# A nanobody against a recombinase catalytic domain: reading the interface one substitution at a time

The most distinctive feature of this site is an arginine on a helical surface otherwise rich in leucine. It offers a binder a positive charge to pair with, and a long side chain to lie against. The target is the catalytic domain of a resolvase/invertase-type recombinase from Methylobacterium, possibly one domain of a longer protein; enzymes of this family cut and rejoin DNA. The binder is a nanobody. Every structure here, and every effect on binding, is a computed prediction and not a laboratory measurement.

Target sequence: MSFIVTARHTARDVSFQRGSMLAALEQALTLVSSGMEGVLIRDSSGRSHTPAEFSRALLDARTGKETARPISRAA

Starting nanobody: QVQLAESGGGLVQPGGSLRLSCSASGGTSLIFFMGWYRQAPGKQRELVASISIVDPGYTNYADSVKGRFTISRDNVEKRVYLEMNNLKPEDTAVYYCNAYAVSGDYWGQGTQVTVSS

Modelled complex:
Amino acid sequence: MSFIVTARHTARDVSFQRGSMLAALEQALTLVSSGMEGVLIRDSSGRSHTPAEFSRALLDARTGKETARPISRAA
Amino acid sequence: QVQLAESGGGLVQPGGSLRLSCSASGGTSLIFFMGWYRQAPGKQRELVASISIVDPGYTNYADSVKGRFTISRDNVEKRVYLEMNNLKPEDTAVYYCNAYAVSGDYWGQGTQVTVSS
């Protein structure tokens, strides 16, 4: 599975590819802590999540709770 | 490596209360979630409660404990609590602290909770 973590600093966009939900969330939180704006995690279906939304969906999936914004984990 | 230390288990009468504590130490891994699972004899380990470390206030509970158990975190340290009220015999189990980090799952050694007359 593949996740694209994107962010913006001033007029510049950055993009990172990560191979797991945990690595994607870690990268996203690192970008937030460094002052980046518009941090999003795009899943394999092309749906974008904020770091908070991604974190909640990850916990929901792990604990068996149904979530309103599921994360696509298709290869 | 994340190391987890649990305390607070014991023997209590039905309707009683206990408070479990778990502290995380060691390593530099980012912890995303902490929580409690339990395992009764002959049963699979099951979720009790989990709390997000990165989105404070977001929690999940097993249906069987909603309204009776509360998970919370210490704002200053990597520590979580499970406040267990109105305990029932079916809550009898070994309770395990869990931390879910970028490097994977970590588990405590477990603390026994026994609810019996």

That arginine is the target's R62. In the starting model, the binder's D105 forms a salt bridge with it, Y100 lies against it and N98 hydrogen-bonds to it. Elsewhere, binder F32 and F33 cover target leucines, D55 pairs with target R56, and Y58 spans R56, L59 and D60. This starting nanobody is the first reference.

## 1. D105W

I'd call D105W a predicted loser for binding the target. In the reference, D105 in CDR3 forms a salt bridge with the target's R62. W105 still lies against R62 but cannot pair with its charge, and N98 loses its hydrogen bond to the same arginine. The missing negative charge is the likely cost. The reference stays unchanged.

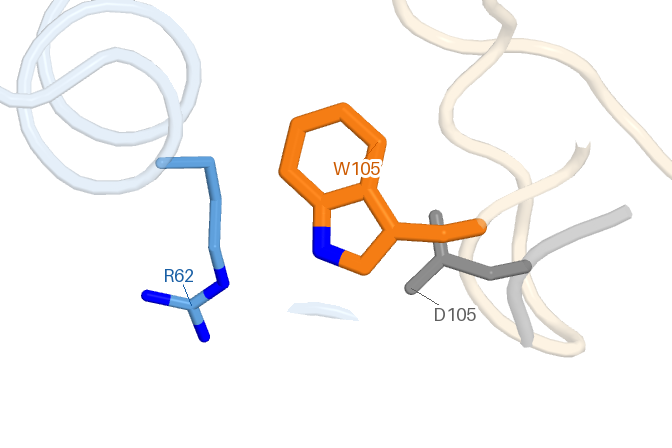
Close-up of D105W, with the old side chain in gray, the new one in orange and target residue R62 in blue. These views use one predicted model apiece and draw its polar contacts as dashes; a bond that most other predictions lack is treated as absent in the text.

## 2. L30P/S52I/Y100R

With L30P/S52I/Y100R, the binder is predicted to bind the target less tightly. P30, in CDR1, keeps L30's contacts with E26 and L29. I52, in CDR2, now touches A52 and S55 of the target. R100, in CDR3, leaves L22 and R62 for L59, perhaps because two positive charges repel. The whole pose differs, so no single substitution can be blamed. The reference stands.

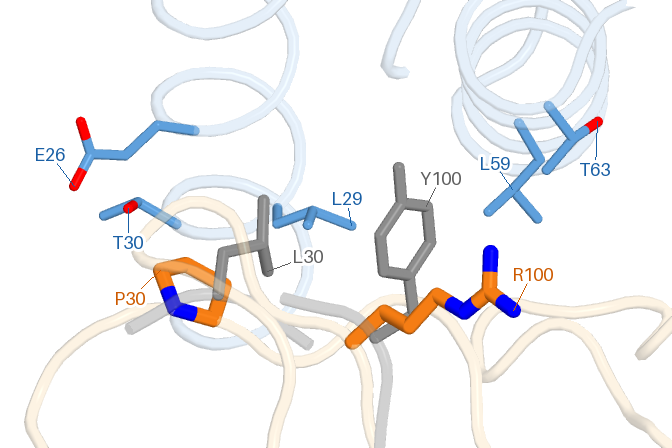
Close-up of L30P and Y100R, with the old binder laid onto the new pose and target residues E26, L29, T30, L59 and T63 drawn.

## 3. D105Y

Upon D105Y, the complex with the target is predicted to form far less readily. The substitution removes the acid that pairs with the target's R62, and the mutant gives no reliable model from which to read new contacts. As with tryptophan at this position, an aromatic ring probably cannot replace the negative charge. D105 stays in the reference.

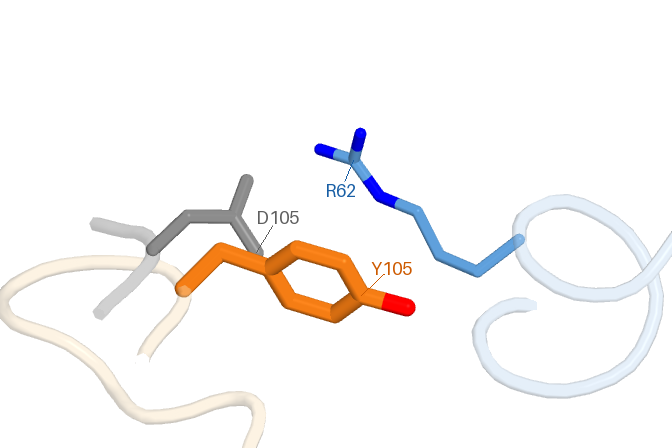
Close-up of D105Y beside target residue R62.

## 4. Y100I

Under Y100I, predicted binding to the target is essentially unaffected. Y100, in CDR3, lies against the target's L22 and R62, and I100 does the same. N98 loses its hydrogen bond to R62, with no clear predicted penalty. The likely reading is that a greasy side chain is enough here, without the aromatic ring. The reference keeps Y100.

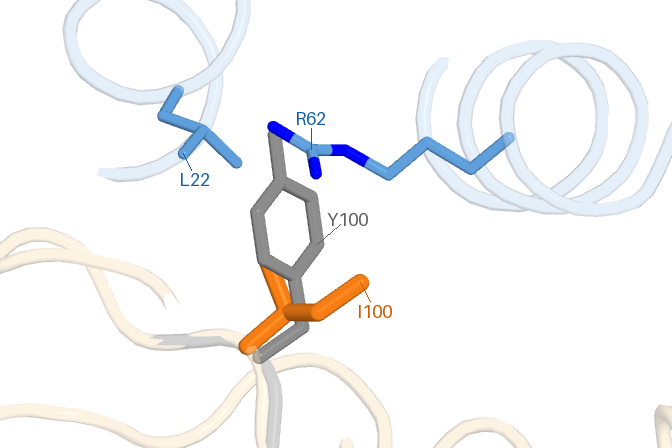
Close-up of Y100I, with target residues L22 and R62 drawn.

## 5. F32H

The predicted grip of the F32H mutant on the target loosens greatly. F32, in CDR1, nestles among the target's L22, L25, E26 and L29. The model of the mutant is too uncertain to show where H32 goes. Histidine is smaller and more polar than phenylalanine, which probably suits this leucine-rich patch poorly. F32 remains.

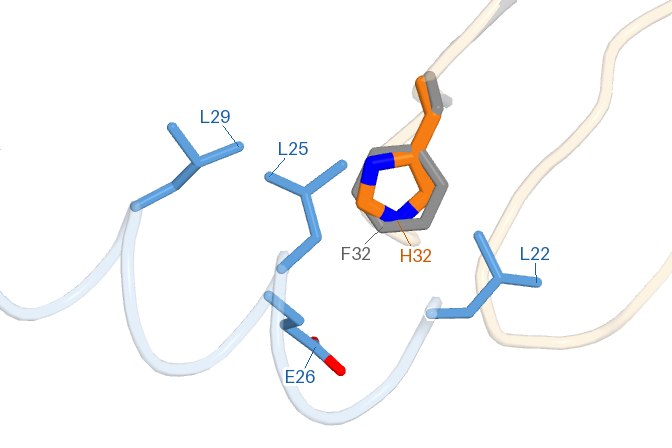
Close-up of F32H, with target residues L22, L25, E26 and L29 drawn.

## 6. F32Y

I'd call F32Y a predicted loser for binding the target, though a less severe one than F32H. Y32 still covers L22, L25 and L29 and gains a hydrogen bond to the backbone of the target's L22, but it gives up E26. F33 also reaches R62. The added hydroxyl probably costs more among these leucines than its new bond returns. The reference is unchanged.

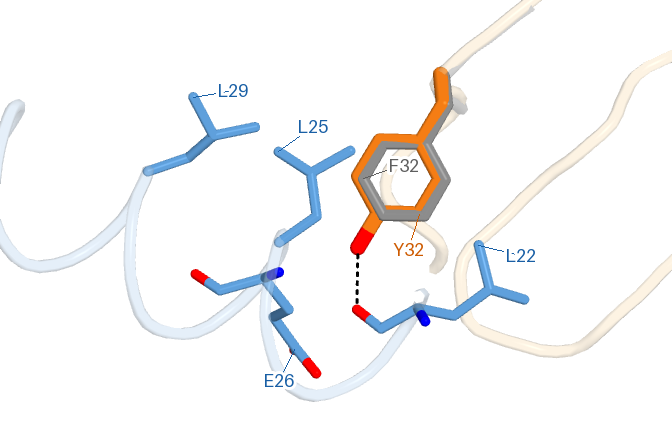
Close-up of F32Y, with target residues L22, L25, E26 and L29 drawn.

## 7. Y58V

With Y58V, the binder is predicted to bind the target less tightly. Y58, in CDR2, lies against R56, L59 and D60 and hydrogen-bonds to D60. V58 touches only S55 and R56, and D55 loses its salt bridge with R56. New hydrogen bonds from N60 and the backbone of T59 to R56, and from the backbone of Y61 to K65, do not compensate. Valine is probably too small and lacks the polar group. Y58 stays.

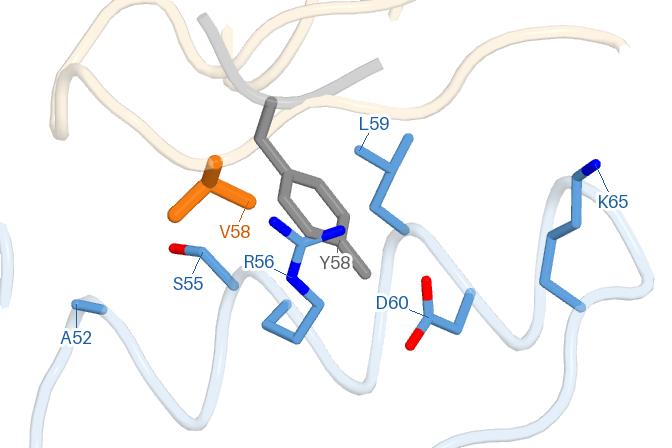
Close-up of Y58V, with target residues A52, S55, R56, L59, D60 and K65 drawn.

## 8. S29G

Upon S29G, the complex with the target is predicted to form about as readily as before. S29 belongs to CDR1 but has no lasting contact with the target, and neither does G29. With no contact to lose, a small change in the side chain probably matters little. The reference keeps S29.

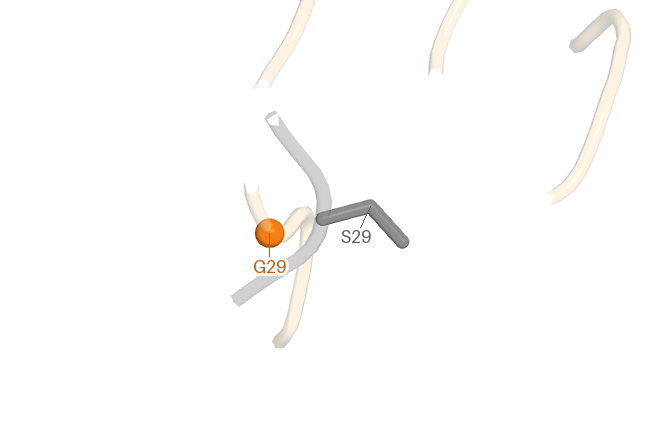
Close-up of S29G, where no target residue is close enough to be drawn.

## 9. L30I/D55Y/T59R

Under L30I/D55Y/T59R, predicted binding to the target is worse. In the reference, L30 touches E26 and L29, D55 forms a salt bridge with R56, and T59 has only marginal contact with K65. The mutant's pose is unreliable, so its new contacts cannot be read. Losing the acid opposite R56 is a plausible cause, but the three substitutions are not separated. None is carried forward.

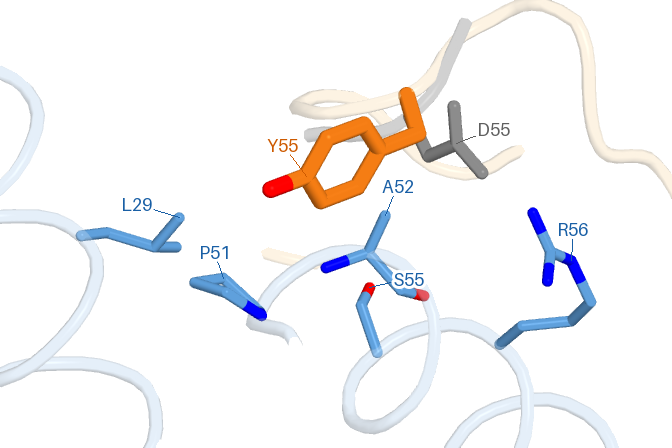
Close-up of D55Y, with target residues L29, P51, A52, S55 and R56 drawn.

## 10. V54D

The predicted grip of the V54D mutant on the target tightens. V54, in CDR2, rests against the target's L29. D54 keeps that contact and adds a hydrogen bond to S55, while F33 now reaches R62. The new polar partner may explain the gain. V54D is carried forward, and this mutant becomes the reference.

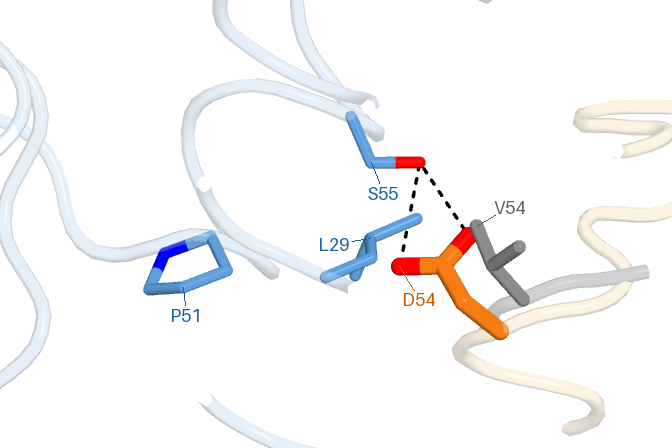
Close-up of V54D, with target residues L29, P51 and S55 drawn.

## 11. F33L

I'd call F33L a heavy predicted loser for binding the target. In the new reference, F33 of CDR1 lies against the target's L58, L59 and R62. Leucine is also hydrophobic, but it has no aromatic ring, and that lost surface is the probable problem. The mutant's placement is too uncertain to show what L33 touches. F33 stays.

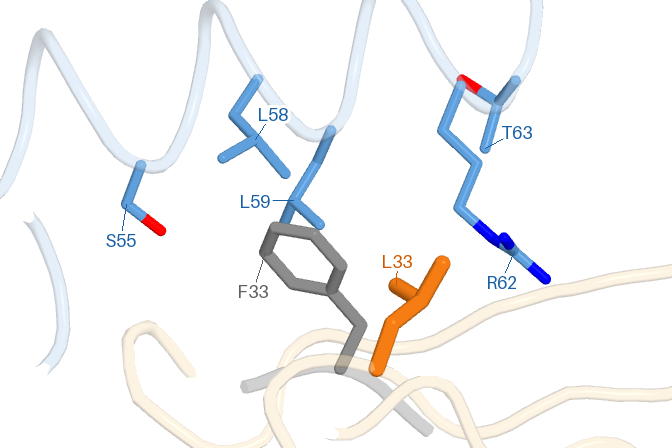
Close-up of F33L, with target residues S55, L58, L59, R62 and T63 drawn.

## 12. Y58D

With Y58D, the binder is predicted to bind the target far less tightly. The substitution removes the ring that covers R56, L59 and D60, and puts a negative charge where the tyrosine met the acidic D60. Repulsion between the two acids is a likely contributor, although the mutant has no dependable pose to confirm it. The reference keeps Y58.

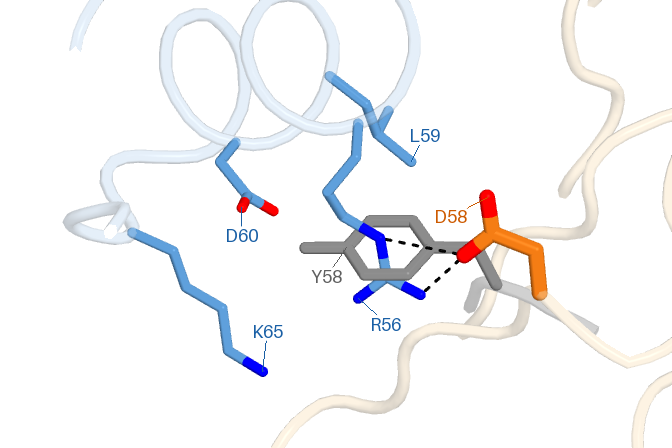
Close-up of Y58D, with target residues R56, L59, D60 and K65 drawn.

## 13. L30S/Y58F/Y100S

Upon L30S/Y58F/Y100S, the complex with the target is predicted to form far less readily. Serine at 30 and 100 shrinks side chains that touch E26 and L29, and L22 and R62, respectively. F58 lacks the hydroxyl that lets tyrosine hydrogen-bond. Lost hydrophobic surface is a reasonable suspect, but the model is unreliable and the shares cannot be divided. The reference stands.

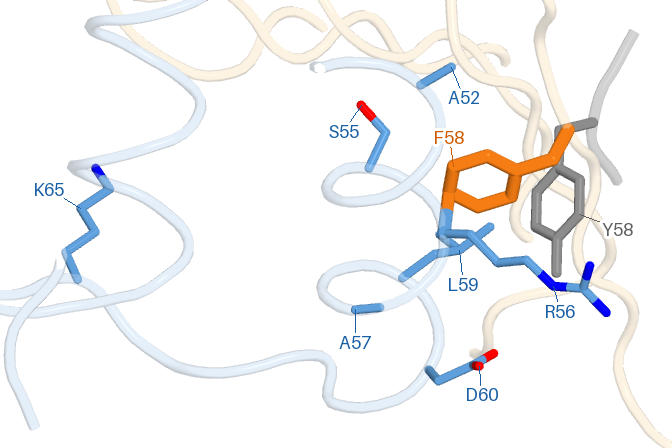
Close-up of Y58F, with target residues A52, S55, R56, A57, L59, D60 and K65 drawn.

## 14. L30R

Under L30R, predicted binding to the target is better. L30 touches E26 and L29; R30 keeps only L29, and D54 loses its hydrogen bond to S55. The contacts therefore do not explain the gain. Attraction between R30 and the acidic E26 is possible, though no salt bridge appears in this model. L30R joins V54D in the reference.

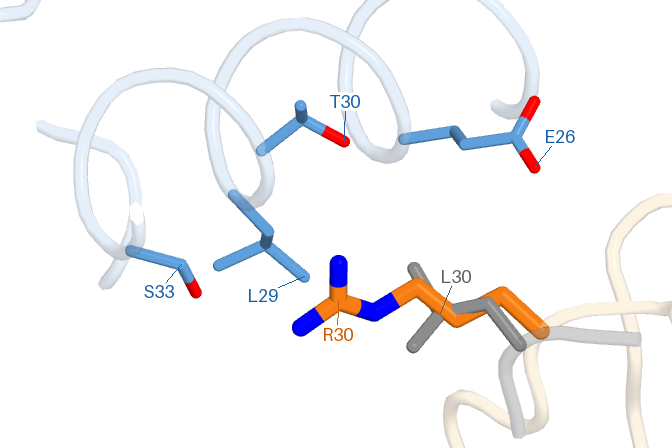
Close-up of L30R, with target residues E26, L29, T30 and S33 drawn.

## 15. D54I/Y100I/A101R

The predicted grip of the D54I/Y100I/A101R mutant on the target tightens. I54 reaches L25, L29 and S55, where D54 met only L29. I100 retains L22 and R62, R101 has only fleeting contact with L22, and R30 now forms a salt bridge with E26. F33 and N98 lose contact with R62, and N60 with L59. Greater hydrophobic cover from I54 may help, but the substitutions are not separated. All three are carried forward with L30R.

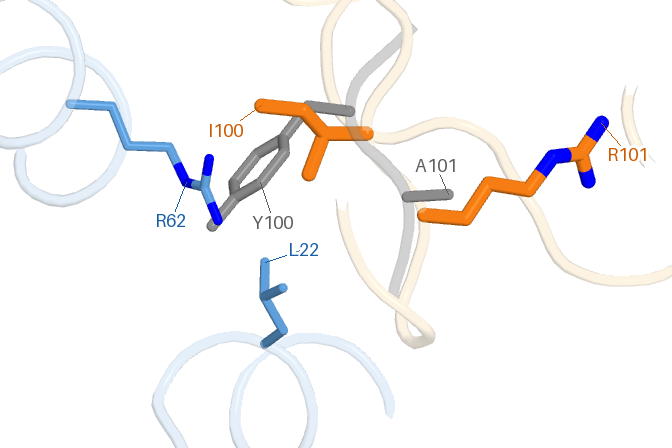
Close-up of Y100I and A101R, with target residues L22 and R62 drawn.

## 16. I54G/I100L/D105S

I'd call I54G/I100L/D105S a predicted loser for binding the target, by a large margin. G54 has no side chain to cover L25 and L29, and S105 has no charge to pair with R62. L100 remains hydrophobic, so it is a less obvious suspect. These are likely causes only, since the mutant lacks a trustworthy pose and the effects are combined. The reference is kept.

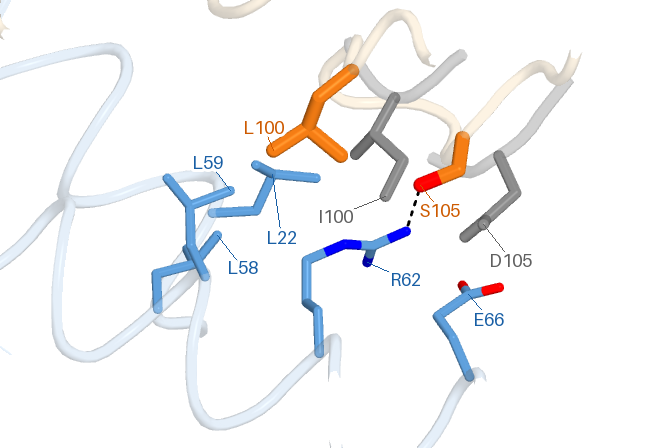
Close-up of I100L and D105S, with target residues L22, L58, L59, R62 and E66 drawn.

## 17. Y58A

With Y58A, the binder is predicted to bind the target far less tightly. A58 touches only R56, losing L59, D60 and the hydrogen bond to D60. The pose shifts: D55 loses its salt bridge with R56 and R30 its contact with L29. New hydrogen bonds from S52 to S55 and from the backbone of T59 to R56 do not make up for this. Alanine is probably too small here. Y58 remains.

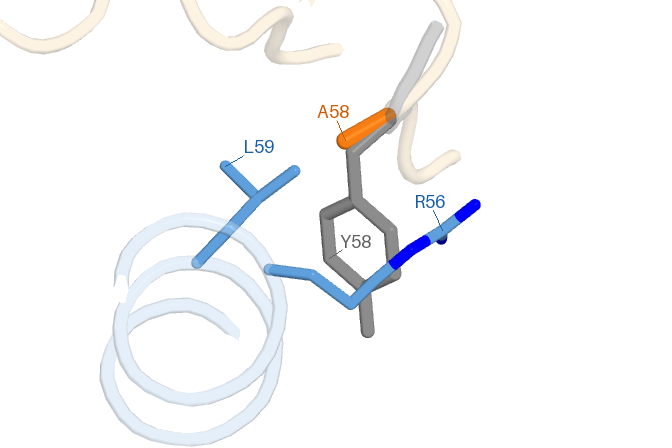
Close-up of Y58A, with the old binder laid onto the new pose and target residues R56 and L59 drawn.

## 18. S52N

Upon S52N, the complex with the target is predicted to form about as readily as before. S52, in CDR2, only grazes L59, whereas N52 hydrogen-bonds to S55, and F33 regains R62. The extra contacts bring no clear predicted benefit, perhaps because a polar bond here merely replaces contact with water. The reference keeps S52.

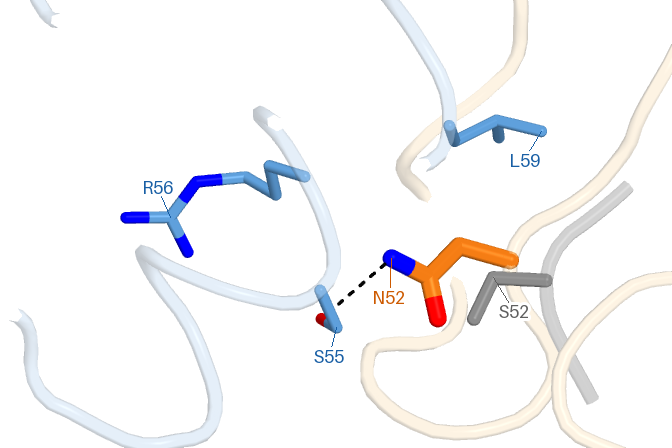
Close-up of S52N, with target residues S55, R56 and L59 drawn.

## 19. Y58H/R101S/V102L

Under Y58H/R101S/V102L, predicted binding to the target is far worse. H58 keeps R56, L59 and the hydrogen bond to D60, but covers less of D60. S101 still only skims L22, while L102 adds L22 and A23 to V102's contact with E26. F33 loses S55, and S52 gains a hydrogen bond to it. These contacts do not explain so large a drop, and the substitutions cannot be separated. The reference is unchanged.

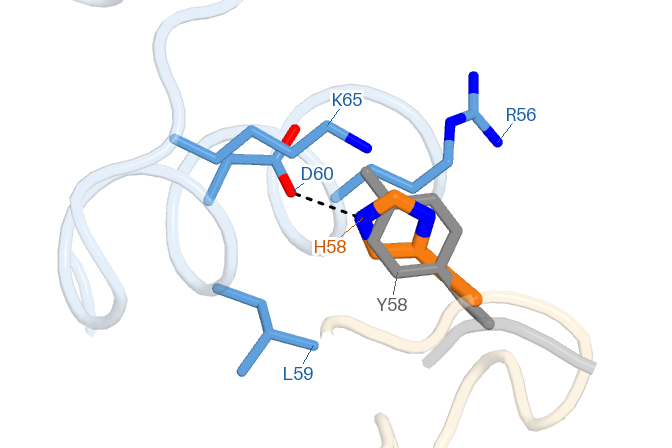
Close-up of Y58H, with target residues R56, L59, D60 and K65 drawn.

## The resulting design

The overall best is the D54I/Y100I/A101R mutant. Relative to the starting nanobody, it carries L30R, V54I, Y100I and A101R, and it is predicted to bind far better.

Final nanobody: QVQLAESGGGLVQPGGSLRLSCSASGGTSRIFFMGWYRQAPGKQRELVASISIIDPGYTNYADSVKGRFTISRDNVEKRVYLEMNNLKPEDTAVYYCNAIRVSGDYWGQGTQVTVSS

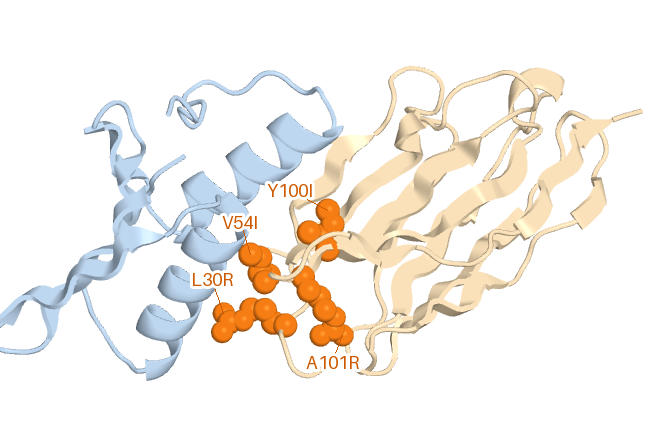
The whole final complex, with the target in pale blue, the binder in pale orange and the side chains that differ from the start as orange spheres.

## What this target wants from a binder

The predictions favor a hydrophobic, aromatic core. Binder F32 sits among L22, L25, E26 and L29, and both more polar replacements weaken predicted binding. F33 covers L58 and L59, where even leucine fails badly.

Around that core, they favor matched charges. An acid at binder position 105 suits R62: both aromatic replacements do worse, and serine fails in a combination. D55 probably plays the same part opposite R56, though its only replacement came with others. At position 30, arginine suits the neighborhood of E26 and L29; proline, isoleucine and serine appear only in losing combinations.

Tyrosine at 58 is the safest choice, joining broad contact with R56, L59 and D60 to a hydrogen bond with D60. Valine, alanine and aspartate each weaken predicted binding on their own, while phenylalanine and histidine were tried only in losing combinations.

Position 54 is more tolerant. Aspartate improves on valine, and isoleucine belongs to a winning combination, so contact with L29 seems more consistent than any one chemistry; glycine is best avoided. Position 100 accepts tyrosine or isoleucine against L22 and R62, while arginine and serine there remain doubtful. Positions 29 and 52 offer little leverage in the changes tried. Above all, the predictions advise against trading the aromatic core or the acid facing R62 for a few extra hydrogen bonds.